The target is thioredoxin domain-containing protein 17 from Spirurina, a group of nematodes. The site lies near its C-terminus, where a helical patch of leucines is bordered by acidic side chains and a lysine-bearing strand.

Target sequence: MVFNRKKVEGFNELNTVLNEHKDRIIILFTGSKNDGKNWCPDCVQAEPIIEKVIEKIVSSDDTDLTFIECGVGQRTDWKDQKNAFRTDERFKLKEIPTLMDYNNKAKKLSGEQCANELLVEELFLED

Starting minibinder, 64 residues: QKHHNKNEIFELSTKGSNGKTATFLVKNPDALEEIRRRVRGMGFSRKDIIRFLIYILDVLAAMQ

Structure prediction before any mutation:
Amino acid sequence: MVFNRKKVEGFNELNTVLNEHKDRIIILFTGSKNDGKNWCPDCVQAEPIIEKVIEKIVSSDDTDLTFIECGVGQRTDWKDQKNAFRTDERFKLKEIPTLMDYNNKAKKLSGEQCANELLVEELFLED
Amino acid sequence: QKHHNKNEIFELSTKGSNGKTATFLVKNPDALEEIRRRVRGMGFSRKDIIRFLIYILDVLAAMQ
């Protein structure tokens, strides 16, 4: 398995990575960090659960996967309803964290769902 | 409004894109891991499994 982890900040960097990769893409939309700290408490709560699932998937040596951690902005940027992550038709985010299978967008988890290990595992696993 | 009785058992069903129907008696979230395994064994797609697990969790949360 080829596992790629990418960290991007903001809409333009995300689009660059999306244009570069043709394999399966899973995106975590999360609060941007300030001094290494995420301002979004729900995002902080989800992080260890998502990392645990990633460790399980990587160790199983399954299919190729690109995991993108995408900062949507600081708290003020996110509260702006004109934020590109809220308005872009591919995403239309209403809350963070959001974990999305970019190749199958019906597979999406939002908010506290991202802290449920069974849901996160199902999102990462393929048919 | 809080609706859930701790002794209440819910009969919850889903129909998968595979044409199969799965029905479970659910009391609390502890059953989700077993339900997940059983619907996988019935050939449900990952998308259908996520949808059903979210539905179960929503029912349990609304009844609190």
């Amino acid at each position: 398995m080829v596992f790629n982890r990418k960290k991007v900040e903001g809409f333009n960097e995300l689009n660059t990575v999306l244009n570069e990769h043709k394999d399966r893409i899973i995106i975590l939309f999360t609060g941007s960090k300030n001094d290494g700290k995420n301002w979004c408490p729900d995002c902080v709560q989800a992080e260890p659960i998502i990392e645990k699932v990633i460790e399980k998937i990587v160790s199983s040596d399954d299919t190729d996967l690109t995991f993108i951690e995408c900062g949507v902005g600081q708290r003020t940027d996110w509260k702006d309803q004109k934020n590109a992550f809220r308005t872009d038709e591919r995403f239309k985010l209403k809350e963070i964290p959001t974990l999305m299978d970019y190749n199958n967008k019906a597979k999406k988890l939002s908010g506290e769902q991202c802290a449920n290990e069974l849901l996160v595992e199902e999102l990462f696993l393929e048919d | 409004q809080k609706h859930h009785n701790k002794n209440e058992i819910f009969e919850l069903s889903t129909k998968g894109s595979n044409g199969k129907t799965a029905t479970f008696l659910v009391k609390n979230p502890d059953a989700l891991e077993e339900i997940r395994r059983r619907v996988r064994g019935m050939g449900f797609s990952r998308k259908d499994i996520i949808r059903f697990l979210i539905y179960i969790l929503d029912v349990l949360a609304a009844m609190q």

Two binder helices face this site. The first meets target Leu118, Glu121 and Glu122, while the second covers target Leu119 and Leu123 and reaches the chain's end at Asp127. All structures and effects on binding described here are computed, and none has been measured. Each variant is made from, and compared with, the best design so far, called the incumbent.

## Variant 1: F44H

What happens when F44H puts histidine in a binder loop?

Prediction: Predicted affinity is much lower. Binder Phe44 only grazes target Asp127, yet with histidine the binder cannot be placed reliably on the target. So slight a contact does not explain the loss; the phenyl ring may instead support the binder's own fold.

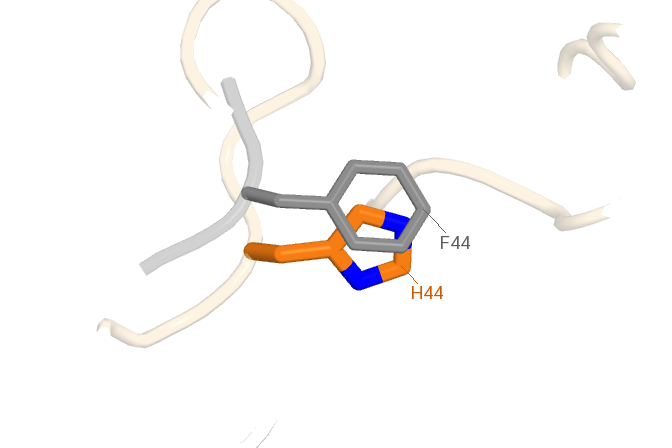
Close-up of F44H, with the old side chain gray and the new one orange; target residues, blue in other close-ups, are too distant to appear. These views use one predicted model apiece and draw its polar contacts as dashes; the text counts only contacts that most of the models share.

## Variant 2: E33K

How does the charge reversal E33K in the binder's first helix fare?

Prediction: It is predicted to weaken binding. Lys33 rests against target Leu118 as Glu33 does, but binder Lys47 loses contact with target Lys107, and binder Leu57 with target Leu119. These distant losses suggest a shift in how the binder sits.

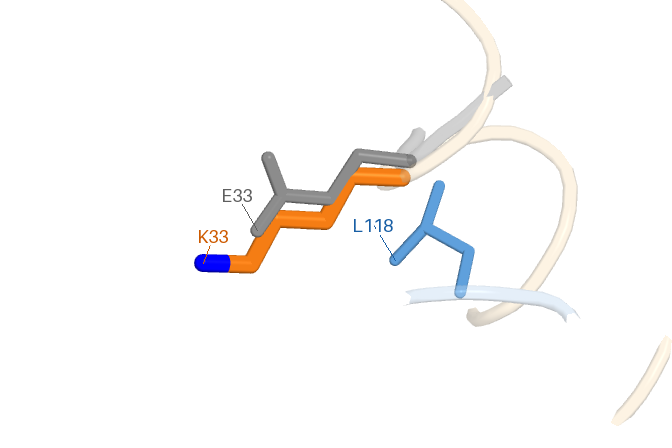
E33K beside target Leu118.

## Variant 3: I54Y

What follows when I54Y places an aromatic ring on the binder's second helix?

Prediction: Predicted binding is greatly reduced. Binder Ile54 fits against target Gln113 and Leu119, whereas the tyrosine variant yields no dependable model of the complex. The ring is probably too bulky for that space.

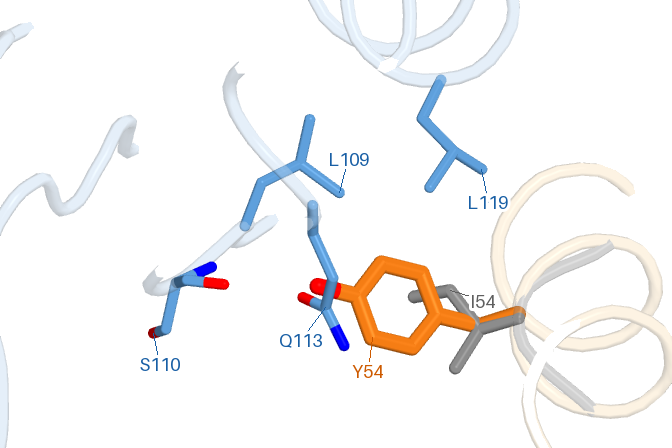
I54Y laid onto the incumbent's pose, with target Leu109, Ser110, Gln113 and Leu119.

## Variant 4: R36Y

R36Y trades an arginine in the binder's first helix for tyrosine. What is the effect?

Prediction: The mutation is expected to reduce affinity sharply. Binder Arg36 lies against target Glu121 and Glu122 and forms salt bridges with both. With Tyr36 the binding arrangement is uncertain, plausibly because a neutral hydroxyl cannot replace a positive charge between carboxylates.

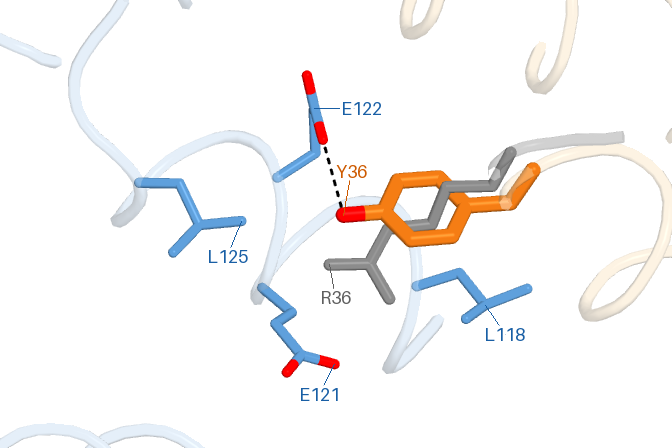
R36Y with target Leu118, Glu121, Glu122 and Leu125.

## Variant 5: R36W

What does the larger ring of R36W do at the same position?

Prediction: Predicted affinity is again far lower, and no convincing complex emerges. Tryptophan offers a broad hydrophobic surface but cannot reproduce arginine's salt bridges to target Glu121 and Glu122. Together, the two aromatic variants suggest that this spot calls for positive charge on a flexible side chain.

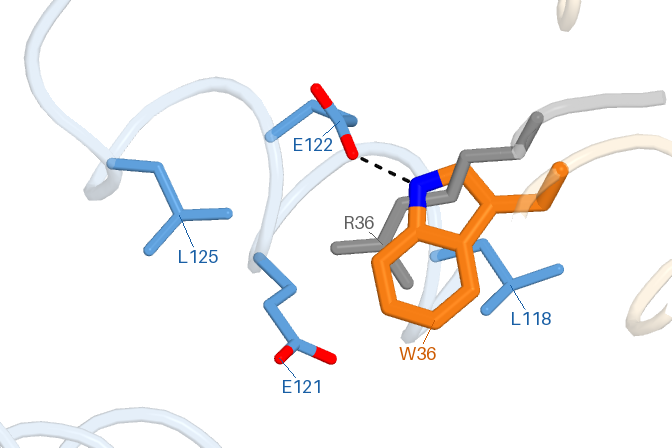
R36W with target Leu118, Glu121, Glu122 and Leu125.

## Variant 6: I50E

How does the design respond to I50E, which adds an acid to the second helix?

Prediction: Predicted binding is strongly reduced. Binder Ile50 nestles among target Lys107, Glu122 and Leu123; with glutamate, the binder's position is unresolved. Although the target lysine could offer a partner, burying a carboxylate beside a leucine and another acid likely costs too much.

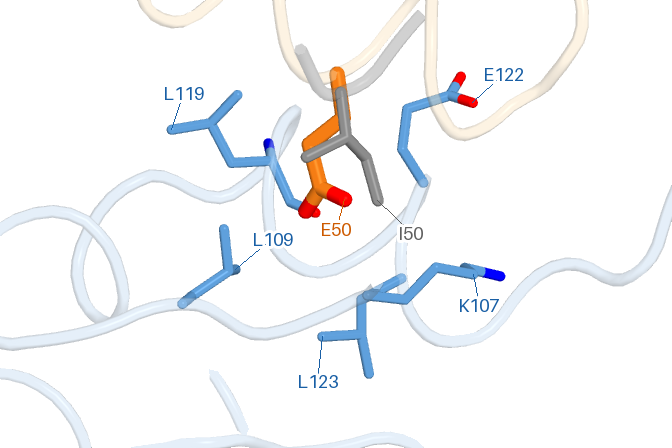
I50E among target Lys107, Leu109, Leu119, Glu122 and Leu123.

## Variant 7: I54K

What results when I54K replaces binder Ile54 with a flexible, positive side chain?

Prediction: It is predicted to weaken binding severely. The isoleucine's contacts with target Gln113 and Leu119 give way to an interface that cannot be modelled with confidence. Since tyrosine also fares poorly, the position appears to prefer a compact, nonpolar side chain. The starting design remains the incumbent.

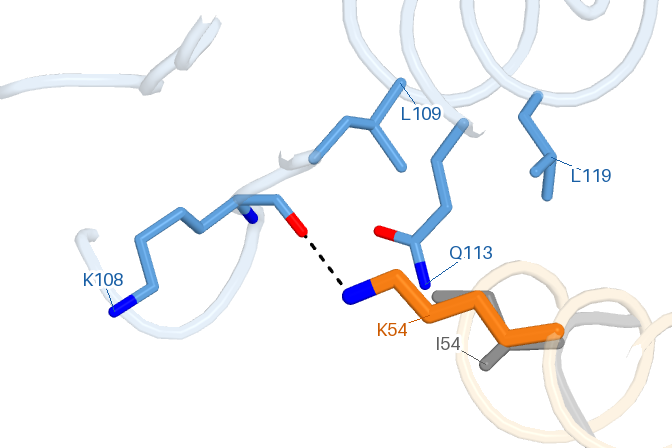
I54K near target Lys108, Leu109, Gln113 and Leu119.

## Variant 8: A61K

What results when A61K puts lysine near the end of the binder's second helix?

Prediction: Predicted affinity is much higher. Binder Ala61 has no lasting contact with the target, but Lys61 reaches target Glu112 and forms a salt bridge. This extension of the interface apparently outweighs a lost contact between binder Lys47 and target Lys107. A61K is carried forward in the new incumbent.

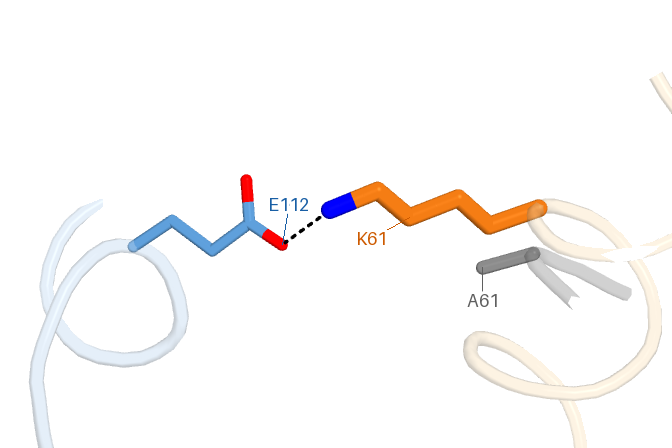
A61K beside target Glu112.

## Variant 9: M63A

Does it matter if M63A shortens a side chain near the binder's C-terminus?

Prediction: Predicted binding is improved. Neither Met63 nor Ala63 touches the target consistently, so the contacts do not explain the gain. Alanine may favor the helix or remove needlessly exposed hydrophobic surface. The incumbent becomes A61K/M63A.

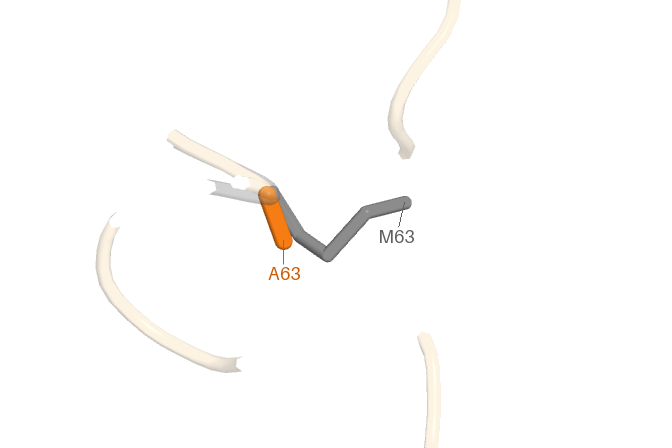
M63A, with no target residue near enough to be drawn.

## Variant 10: L53T

How does L53T, a smaller and more polar residue in the binder's second helix, compare?

Prediction: It is expected to reduce affinity greatly. Binder Leu53 contacts target Leu119, and Thr53 touches both Leu118 and Leu119. However, binder Ile50 parts from target Lys107, binder Leu57 parts from target Leu119, and binder Glu33 approaches the like charge of target Glu121. Threonine probably covers the leucines less well and unsettles the helix, so touching an additional residue need not mean a better fit.

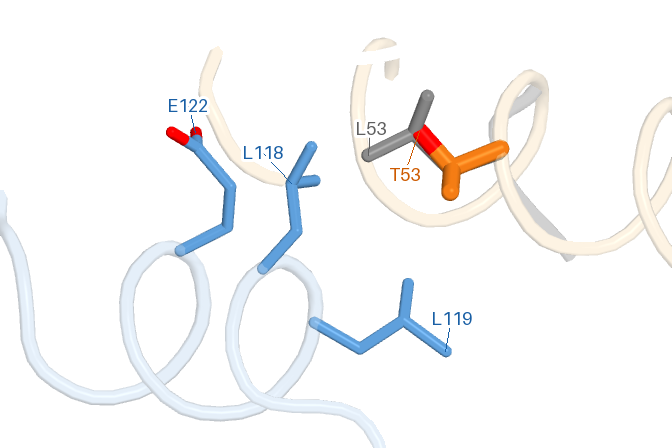
L53T with target Leu118, Leu119 and Glu122.

## Variant 11: I49V

What happens when I49V trims one carbon from binder Ile49?

Prediction: Predicted binding is essentially unchanged. Valine leans on target Glu122 just as isoleucine does, suggesting that the extra carbon contributes little. The incumbent keeps Ile49.

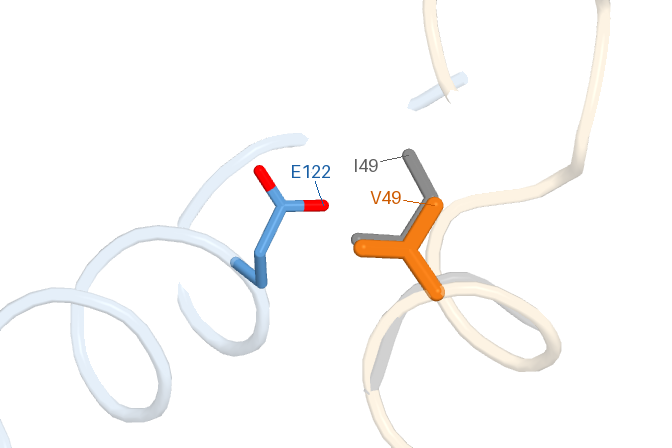
I49V beside target Glu122.

## Variant 12: E33Y

E33Y exchanges binder Glu33 for an aromatic residue. How does it fare?

Prediction: Predicted affinity is far lower. Both side chains lie against target Leu118, so the contacts leave the loss unexplained. Placing a ring next to a leucine is evidently no guarantee of a gain.

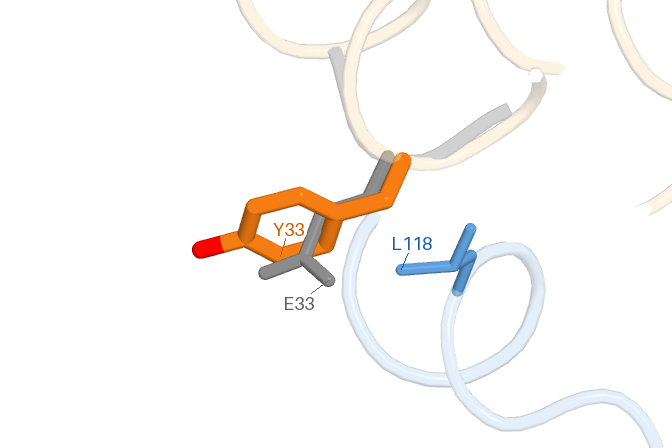
E33Y beside target Leu118.

## Variant 13: L32K

What is the effect of L32K, which adds a charge to the binder's first helix?

Prediction: The mutation is predicted to weaken binding markedly. Binder Leu32 makes only glancing contact with target Leu118, but the lysine variant has no well-defined placement on the target. As with binder Phe44, the original side chain may matter mainly for holding the binder in shape.

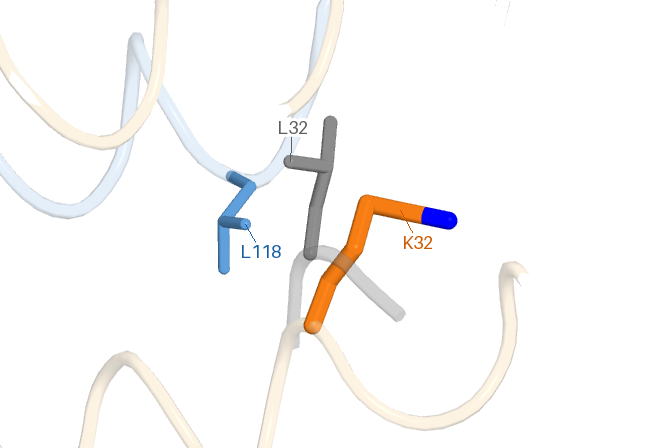
L32K near target Leu118.

## Variant 14: E33R

What does E33R do in the A61K/M63A incumbent?

Prediction: Predicted binding is greatly reduced. Binder Glu33 contacts target Leu118, while with arginine the whole docking arrangement becomes doubtful. Nearby target acids might seem to suit a positive charge, and the contacts give no clear reason for the result. A61K/M63A stays the incumbent.

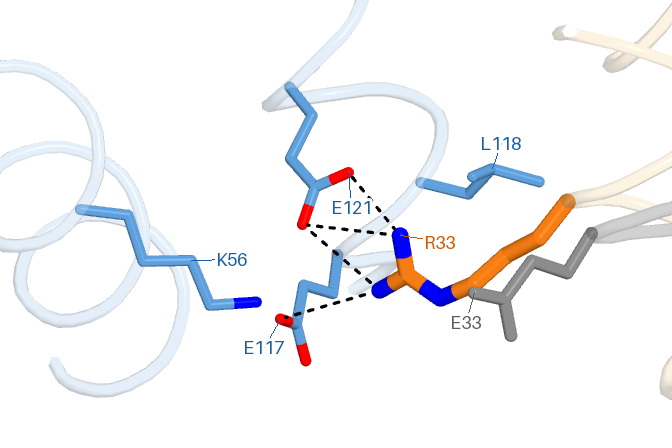
E33R with target Lys56, Glu117, Leu118 and Glu121.

## Variant 15: K47A

What follows when K47A removes a lysine from the binder's second helix?

Prediction: It is expected to enhance affinity. Binder Lys47 rests on target Ala106, whereas Ala47 only brushes Ala106 and Lys107, and binder Arg46 now settles against that target lysine. Removing a long, positive side chain may ease repulsion or make room for its neighbor. The incumbent becomes K47A/A61K/M63A.

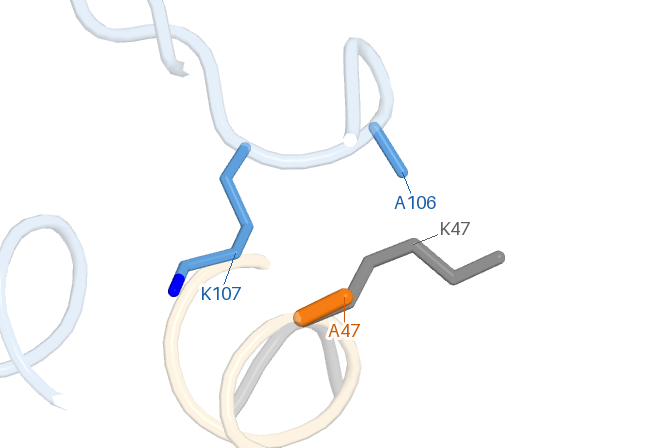
K47A near target Ala106 and Lys107.

## Variant 16: E33R

What does E33R do now that the incumbent carries K47A?

Prediction: Predicted affinity is about the same. Binder Arg33 retains the contact with target Leu118 and adds a salt bridge to target Glu121, without a net gain, so Glu33 stays. The contrast with variant 14 suggests that the effect depends on the rest of the binder, though it may also reflect uncertainty in the predictions.

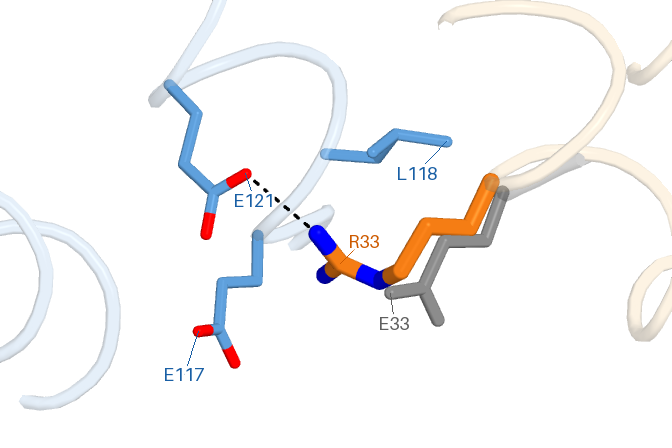
E33R with target Glu117, Leu118 and Glu121.

## Variant 17: I49V

How does I49V fare on the K47A/A61K/M63A background?

Prediction: Once more, predicted binding is practically unchanged. Either branched side chain contacts target Glu122, and the two seem interchangeable here. The incumbent is retained.

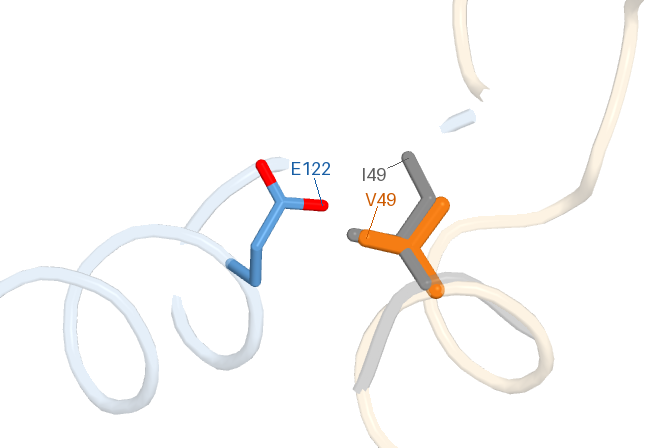
I49V on the updated incumbent, beside target Glu122.

## The best design

The best design overall is K47A/A61K/M63A, with a confidently modelled interface and much higher predicted affinity than the start.

Final sequence: QKHHNKNEIFELSTKGSNGKTATFLVKNPDALEEIRRRVRGMGFSRADIIRFLIYILDVLKAAQ

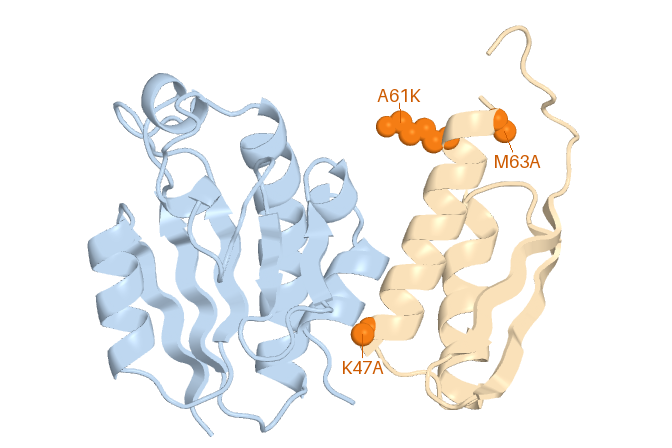
The final complex, with the target pale blue, the binder pale orange and the side chains changed by K47A/A61K/M63A as orange spheres.

## What this target wants

The predictions favor an aliphatic center on the binder's second helix: Ile50 against target Leu123, and Leu53, Ile54 and Leu57 around target Leu119. Beside it, binder position 49 accepts isoleucine or valine.

Around this center, they favor long, positive side chains that reach particular target acids. Binder Arg36 pairs with target Glu121 and Glu122, binder Lys61 with target Glu112 and, in the final model, binder Arg40 with target Asp127. Binder Arg46 bridges to target Glu122 and makes backbone-mediated hydrogen bonds with target Glu126 and Asp127. Positive charge is not favored everywhere: alanine does better than lysine at binder position 47, near target Lys107. Alanine is also preferred to methionine at binder position 63, away from the interface.

The predictions argue against charged, polar or bulky aromatic replacements in the aliphatic center, aromatics in place of binder Arg36, and polar replacements for binder Leu32 and Phe44, however little those two touch the target. At binder position 33, they support keeping glutamate, which none of the tested alternatives improves on.